# Mutating a nanobody against a Ruminococcus Lar family protein

The starting design was a 125-residue nanobody (VHH) that sat on its target, a Lar family restriction alleviation protein from Ruminococcus, mainly through CDR2 and CDR3. All structures and binding effects here were computed, not measured in a lab.

Target sequence: MKNCFYCGGRKVKYQRDAELRVTVKCEKCGSEVSTPYMTEDSARGYWNMKQASLEHAAKRSRKAAAS

Starting nanobody: QVQLVESGGGSVQAGGSLRLSCAASGTTLDDYEMGWFRQAPGKEREGVAALYPLVGLTYYADSVKGRFTVSLDNAKNTVYLQMNSLKPEDTALYYCAAGLITGPGRIDEVKYDYWGQGTQVTVSA

The predicted pose of the binder on its target:
Amino acid sequence: MKNCFYCGGRKVKYQRDAELRVTVKCEKCGSEVSTPYMTEDSARGYWNMKQASLEHAAKRSRKAAAS
Amino acid sequence: QVQLVESGGGSVQAGGSLRLSCAASGTTLDDYEMGWFRQAPGKEREGVAALYPLVGLTYYADSVKGRFTVSLDNAKNTVYLQMNSLKPEDTALYYCAAGLITGPGRIDEVKYDYWGQGTQVTVSA
């Protein structure tokens, strides 16, 4: 499980919308990602991919600033 | 250069709803963290909500959780703040802000480089 990009929290909780799609929420700060998936396993993978995408974007921005 | 223009402010009675818009120009928002802030008279400006357009990650301050929703329309390069179940305590000047993603998020003014001029929201008892 990837840590929450927003606050570094290590635990998430899962909620479902009216169409039973899973939202992943950080337990520490409450930041969240709505996913198109109906299972917690797939939603966790989606969360992990999205946190990694933000980490990569942060690296790009820091490299641009350093040049 | 990013330019941000807020709109949608106004007066409503407690329990009412408003939707604020923040139209962005000058860049795509993929590398940006977007935030909504508010400042009530005599108070420090406080963070309300954040959105990462690249991935759809959202964050809300405790005082607005369950009542406010932030969203994005990529085609219009516009961020929205849907405010439901409004309370007199929500009365403030609301600002949209943008900053490059550089590290872990905190809803903190210093991370945002571009600001709109604000839109007033007034909630009557």

Numbering is sequential along each chain, with no antibody scheme. In CDR2, Y52 lay against target F5, Y6 and L54, while binder L54 and V55 leaned on a target helix. L57 reached from that helix to the target's S31–V33 strand, T58 paired backbones with target E32, and Y59 met target Y6 and C29.

In CDR3, I101 and T102 held the helical stretch around target A58–R62, and G105 and I107 hydrogen-bonded to target Y6. From CDR1, D31 formed a salt bridge with target R60.

## Design 1: V55W/L57G

With V55W/L57G, predicted binding went down sharply from the start, which stayed the parent. V55 had rested on target K50 and L54, and L57 on target S31–V33, W47 and L54. The variant could not be placed reliably. Tryptophan may have crowded the helix while glycine emptied a hydrophobic patch.

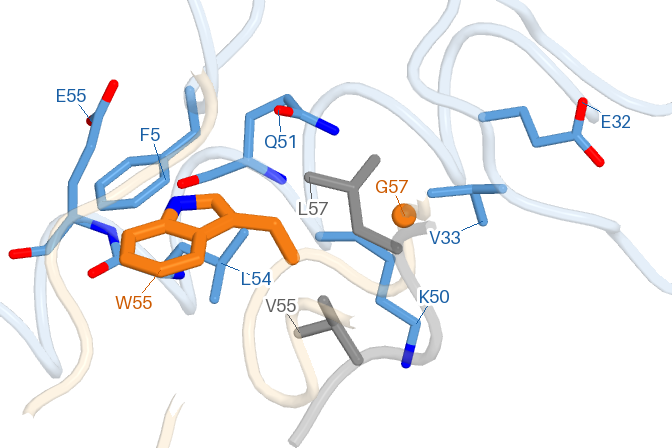
V55W/L57G laid onto the parent's pose, with old side chains gray, new ones orange and target residues, including E32, V33, K50 and L54, blue. These views use one predicted model apiece and draw its polar contacts as dashes; a bond that most other predictions lack is treated as absent in the text.

## Design 2: D31I/I107W

In the D31I/I107W variant, predicted recognition of the target was far poorer. Isoleucine cannot replace D31's salt bridge with target R60, and tryptophan added bulk where I107 had made a backbone hydrogen bond to target Y6. Without a dependable pose, either remained a plausible cause.

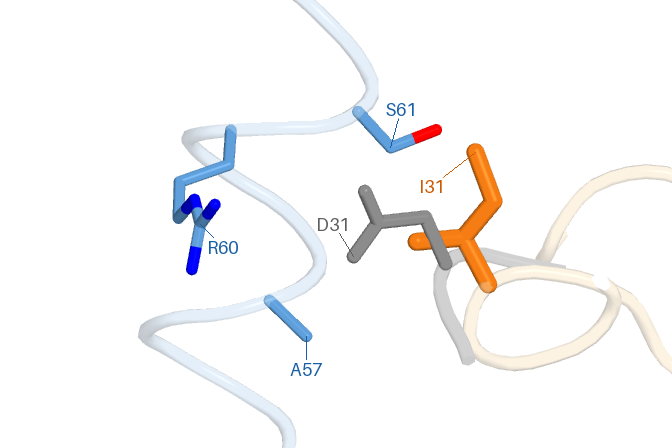
D31I beside target A57, R60 and S61.

## Design 3: L54F/L100T

The L54F/L100T variant was predicted to bind much worse. Binder L54 had sat against target S53, whereas L100 only grazed target S61. A rigid phenyl ring may have fitted the helix poorly, but the pose was uncertain and an effect of threonine on CDR3 could not be excluded.

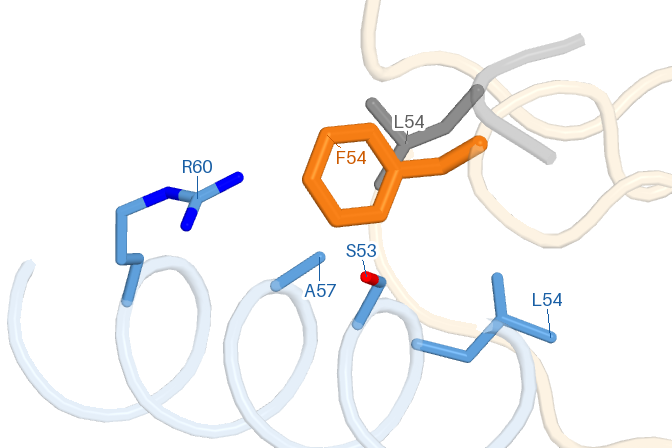
L54F laid onto the parent's pose near target S53, L54, A57 and R60.

## Design 4: Y59H/G99A

Modelled engagement of the target by Y59H/G99A intensified, and this design became the parent. H59 kept tyrosine's contacts with target Y6 and C29 and added hydrogen bonds to target S31 and the C29 backbone. Its compact polar ring plausibly suited that site. Position 99 made no lasting contact before or after, but alanine might have steadied CDR3, so neither mutation could claim the gain alone.

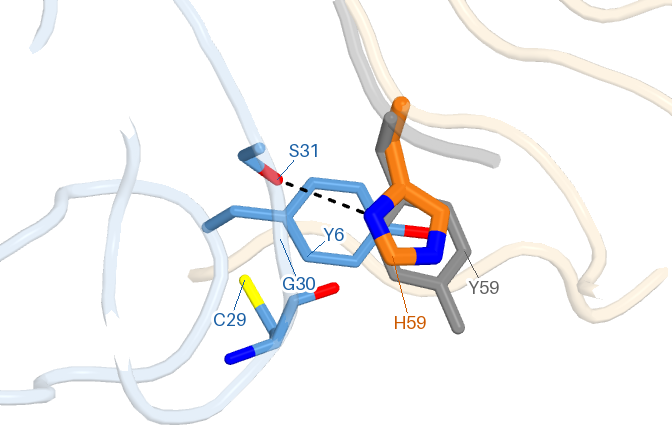
Y59H with target Y6, C29, G30 and S31.

## Design 5: E33L/G105K

Against the new parent, E33L/G105K likely lost on binding, by a wide predicted margin. G105's backbone pairing with target Y6 disappeared, and lysine merely skimmed target F5 and Y6. Position 33 lost its faint contact with target Y6, and Y52 slipped off that residue as I107 settled onto it. The CDR3 turn may have needed glycine's small size or flexibility.

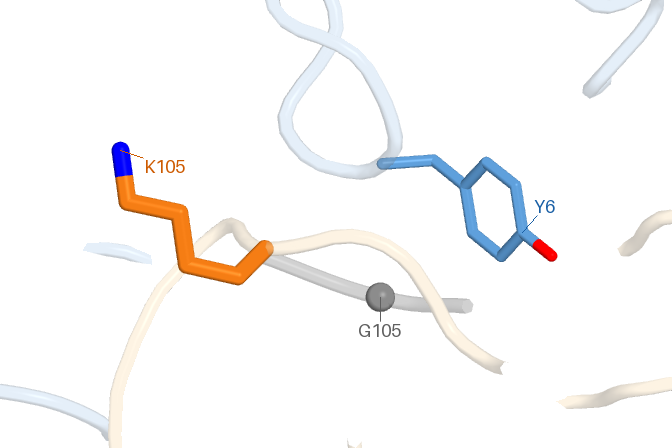
G105K at target Y6, with the parent laid onto the new pose.

## Design 6: H59Y/R106N

For H59Y/R106N, computed binding fell steeply. In the parent, H59 hydrogen-bonded to target C29 and S31, and R106 had a backbone hydrogen bond to target Y6. No trustworthy pose emerged to show which of these survived.

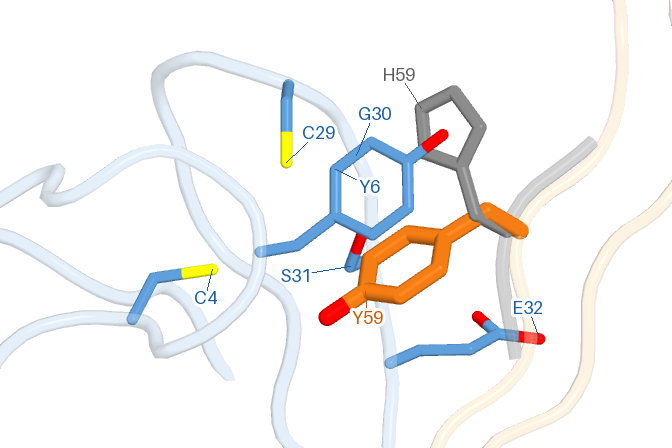
H59Y laid onto the parent's pose near target Y6, C29 and S31.

## Design 7: I101Y/T102W

Recognition of the target was predicted to be much poorer with I101Y/T102W. I101 had nestled against target F5 and A58, and backbone hydrogen bonds had tied I101 to target S61 and T102 to target R62. Large aromatics may have prevented such a close approach, though the variant's placement was unresolved.

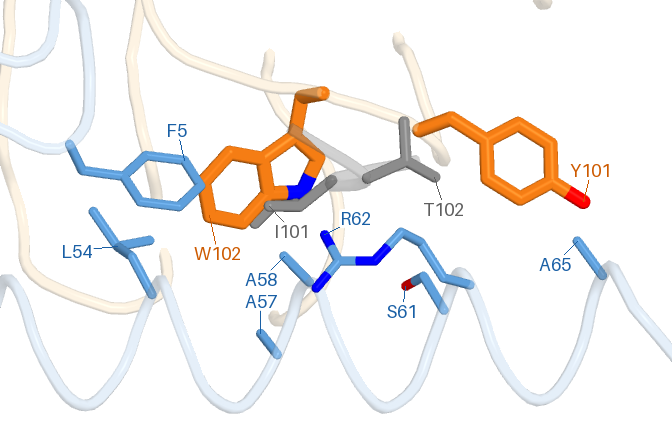
I101Y/T102W laid onto the parent's pose near target F5, A58, S61 and R62.

## Design 8: E33Q/H59Y

The E33Q/H59Y variant was predicted to bind better and became the parent, with G99A carried along. The restored Y59 lay against target Y6 and S31 without histidine's hydrogen bonds. Q33, like E33, only brushed target Y6.

Elsewhere, P104 gained packing against target F5, and R106 both packed and paired backbones with target Y6, although L57 left target L54. Removing the charge at 33 may have helped CDR3 settle. H59Y had now appeared in a loss and a gain, which suggested that its partner mutations mattered.

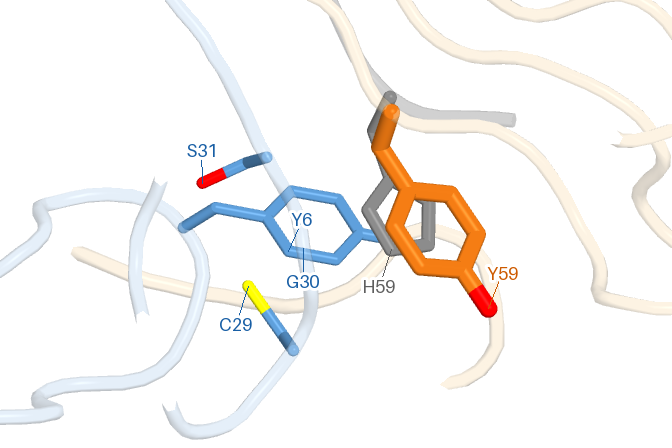
H59Y beside target Y6, C29, G30 and S31.

## Design 9: Y52F/R106N

Predicted engagement by Y52F/R106N waned greatly. F52 kept tyrosine's contacts with target F5, Y6 and L54. N106, however, gave up arginine's backbone pairing with target Y6 and its packing against target Y6 and C7. P104 and I107 also lost packing. The contacts pointed toward R106N, as the shared mutation with design 6 did, without clearing Y52F.

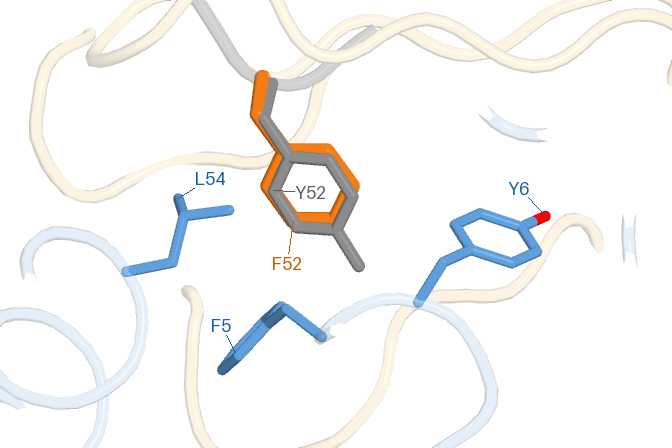
Y52F among target F5, Y6 and L54.

## Design 10: Y52I/T58K

Against the parent, Y52I/T58K was expected to lose heavily on binding. I52 still met target Y6 but no longer F5 or L54, while K58 preserved the backbone pairing with target E32. Binder L54 also came off target S53, and R106 off target C7. Isoleucine probably could not span the surface that a ring had covered.

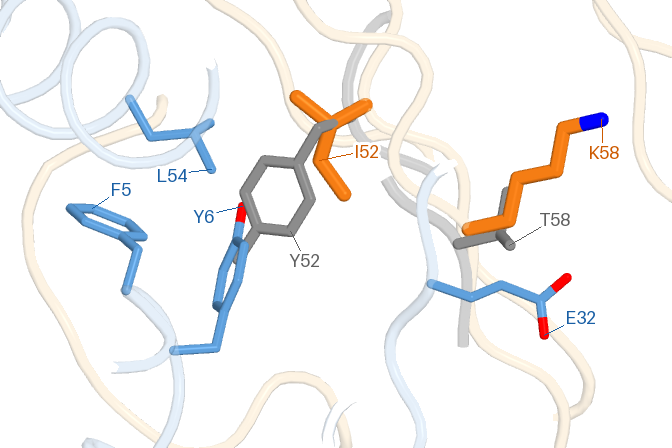
Y52I/T58K with target F5, Y6, E32 and L54.

## Design 11: L54I/P104E

With L54I/P104E, predicted binding dropped a long way. Binder L54 had contacted target S53, and P104 target F5, but the variant had no reliable pose. Replacing proline with glutamate may have loosened the loop and put a charge beside an aromatic surface.

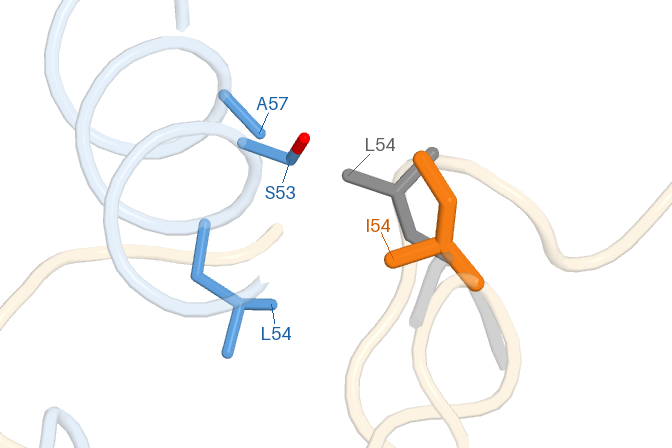
L54I near target S53, L54 and A57.

## Design 12: L54I/R106K

In L54I/R106K, modelled recognition was far poorer. K106 retained arginine's backbone pairing with target Y6 and packing against target Y6 and C7, and it no longer sat close to the like-charged target K28. I54 lost target S53 and only grazed target L54 and A57. That hinted that leucine's shape mattered, although L54I was never tested alone.

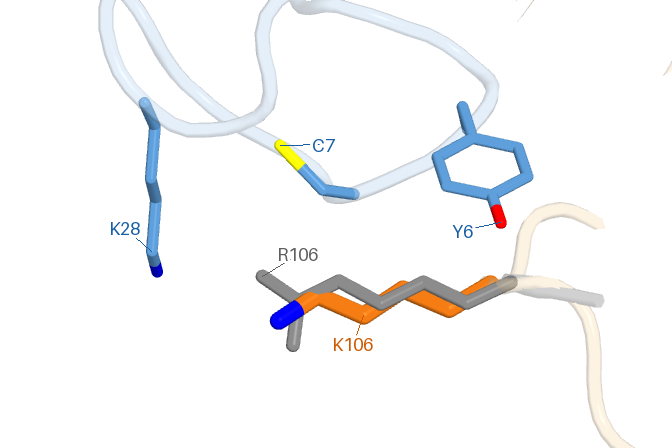
R106K with target Y6, C7 and K28.

## Design 13: Y52D/Y59L

The Y52D/Y59L variant bound far worse in the prediction. Both tyrosines had pressed against target Y6, with Y52 also covering target F5 and L54, and Y59 target S31. The new pose was uncertain, but burying aspartate in that largely hydrophobic patch would probably be costly.

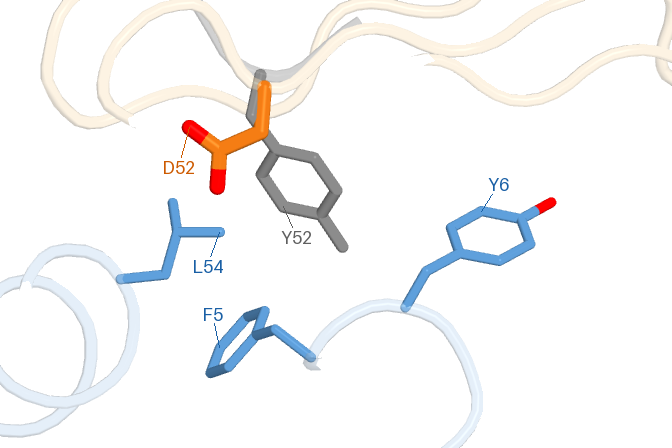
Y52D laid onto the parent's pose at target F5, Y6 and L54.

## Design 14: A50V/R106G

Computed engagement by A50V/R106G waned. V50 turned alanine's glancing contact with target Y6 into real packing, but G106 lost arginine's hold on target Y6 and C7, and P104 and I107 lost packing too. The drop was milder than in the earlier designs that replaced R106, so valine may have partly compensated.

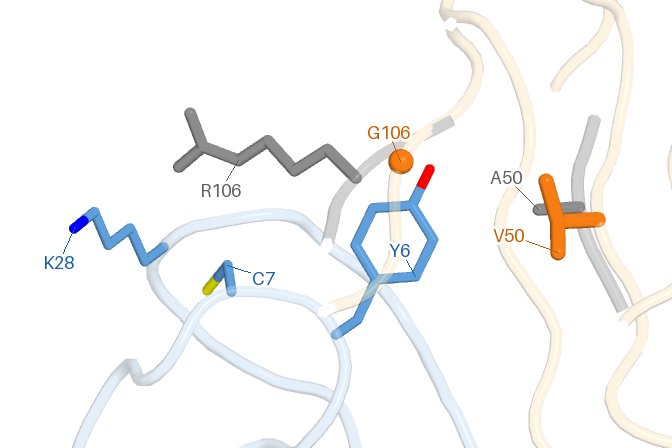
A50V/R106G near target Y6, C7 and K28.

## Design 15: Y59W/R106V

Compared with the parent, Y59W/R106V likely lost badly on predicted binding. W59 kept target Y6 and S31 and added packing and a hydrogen bond at target C29. V106 scarcely reached target Y6 and lost the backbone pairing. That loss may have outweighed anything tryptophan offered.

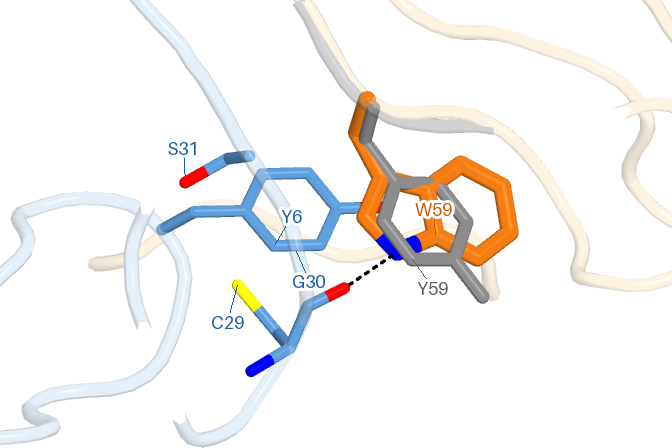
Y59W beside target Y6, C29, G30 and S31.

## Design 16: D31L/I101N

For D31L/I101N, expected binding went far down. Leucine removed the charge that had paired with target R60, and asparagine put a polar amide where I101 had met target F5 and A58. Both looked like chemical mismatches, though no convincing pose was available to check.

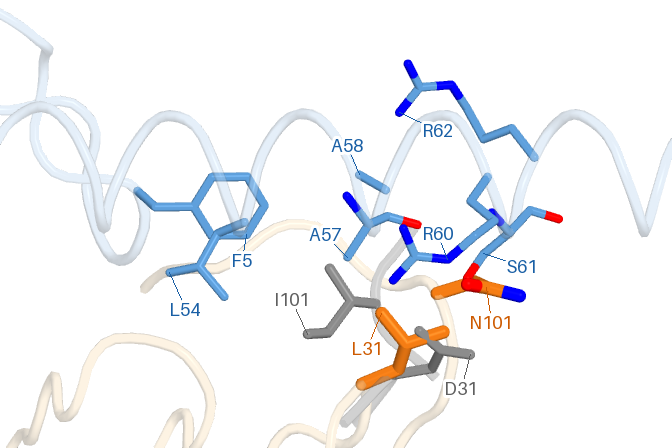
D31L/I101N laid onto the parent's pose near target F5, A58, R60 and S61.

## Design 17: G56A/G105A

In the G56A/G105A variant, predicted recognition was much poorer. Position 56 brushed target E32 and V33 before and after. A105 lost the backbone pairing with target Y6, as K105 had, suggesting that even a methyl group was too much for this turn.

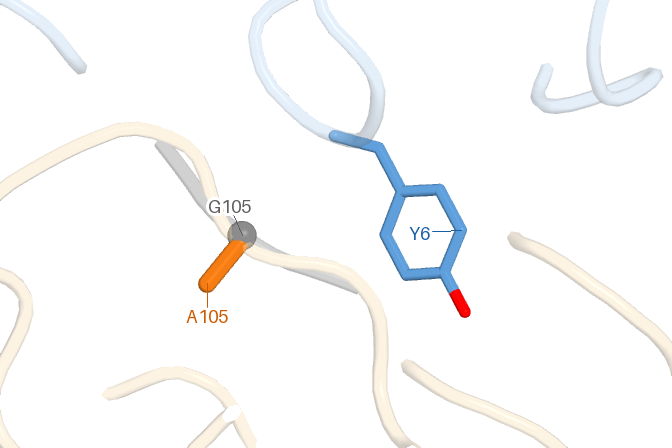
G105A next to target Y6.

## Design 18: L57F/T58K

The L57F/T58K variant was modelled to bind worse. F57 kept target S31, E32 and W47, lost V33, and picked up target C4, Y6 and L54. K58 still paired backbones with target E32. These contacts did not readily explain the decline.

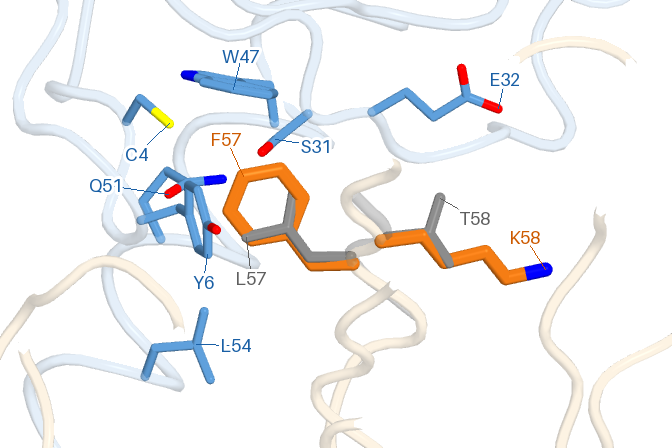
L57F/T58K among target C4, Y6, S31, E32, W47 and L54.

## Design 19: V55N/G105N

Predicted engagement by V55N/G105N waned severely. V55 had offered a nonpolar surface to target K50 and L54, and G105 had paired backbones with target Y6. The variant could not be positioned with confidence, but the result matched the other designs that replaced either residue.

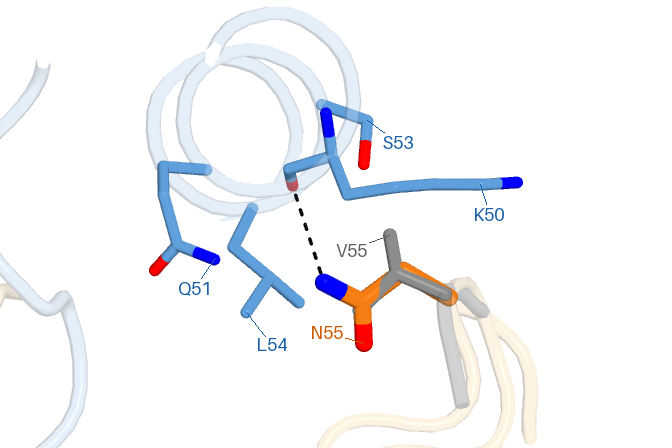
V55N near target K50, Q51, S53 and L54.

## The resulting nanobody

The best overall was design 8, with far better predicted binding than the start and a confidently modelled interface.

Final sequence: QVQLVESGGGSVQAGGSLRLSCAASGTTLDDYQMGWFRQAPGKEREGVAALYPLVGLTYYADSVKGRFTVSLDNAKNTVYLQMNSLKPEDTALYYCAAALITGPGRIDEVKYDYWGQGTQVTVSA

Because position 59 returned to tyrosine, the net change was E33Q/G99A. Neither residue made substantial target contact, yet L100 now packed against target S61, P104 against target F5, and R106 and I107 against target Y6. The pair therefore probably acted indirectly, through the seating of CDR3.

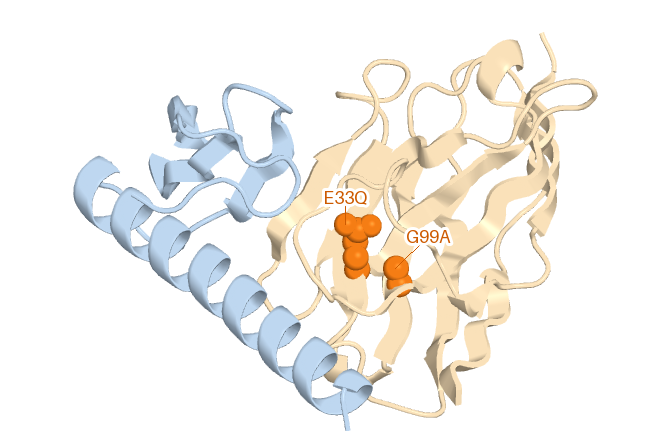
The final complex, with the target pale blue, the binder pale orange and the side chains changed by E33Q/G99A as orange spheres.

## What this target wants from a binder

The predictions favored a binder that surrounds target F5 and Y6. That meant aromatic rings at binder positions 52 and 59, and a CDR3 turn of P104, G105, R106 and I107 offering both packing and backbone hydrogen bonds, with Q33 and A99 in the background.

Along the target's helical surface, they favored medium-sized aliphatic side chains (binder L54, V55 and I101) and an acidic D31 facing target R60. At the strand, they favored L57 for packing and the T58 backbone for pairing with target E32.

Mutations came in pairs, so single-position lessons are inferences. With that caveat, the predictions argued against any side chain at 105, shorter residues at 106, losing the ring at 52, reshaping the leucines at 54 and 57, and bulky or polar replacements at 55 and 101. Extra contacts at one position did not guarantee better predicted binding.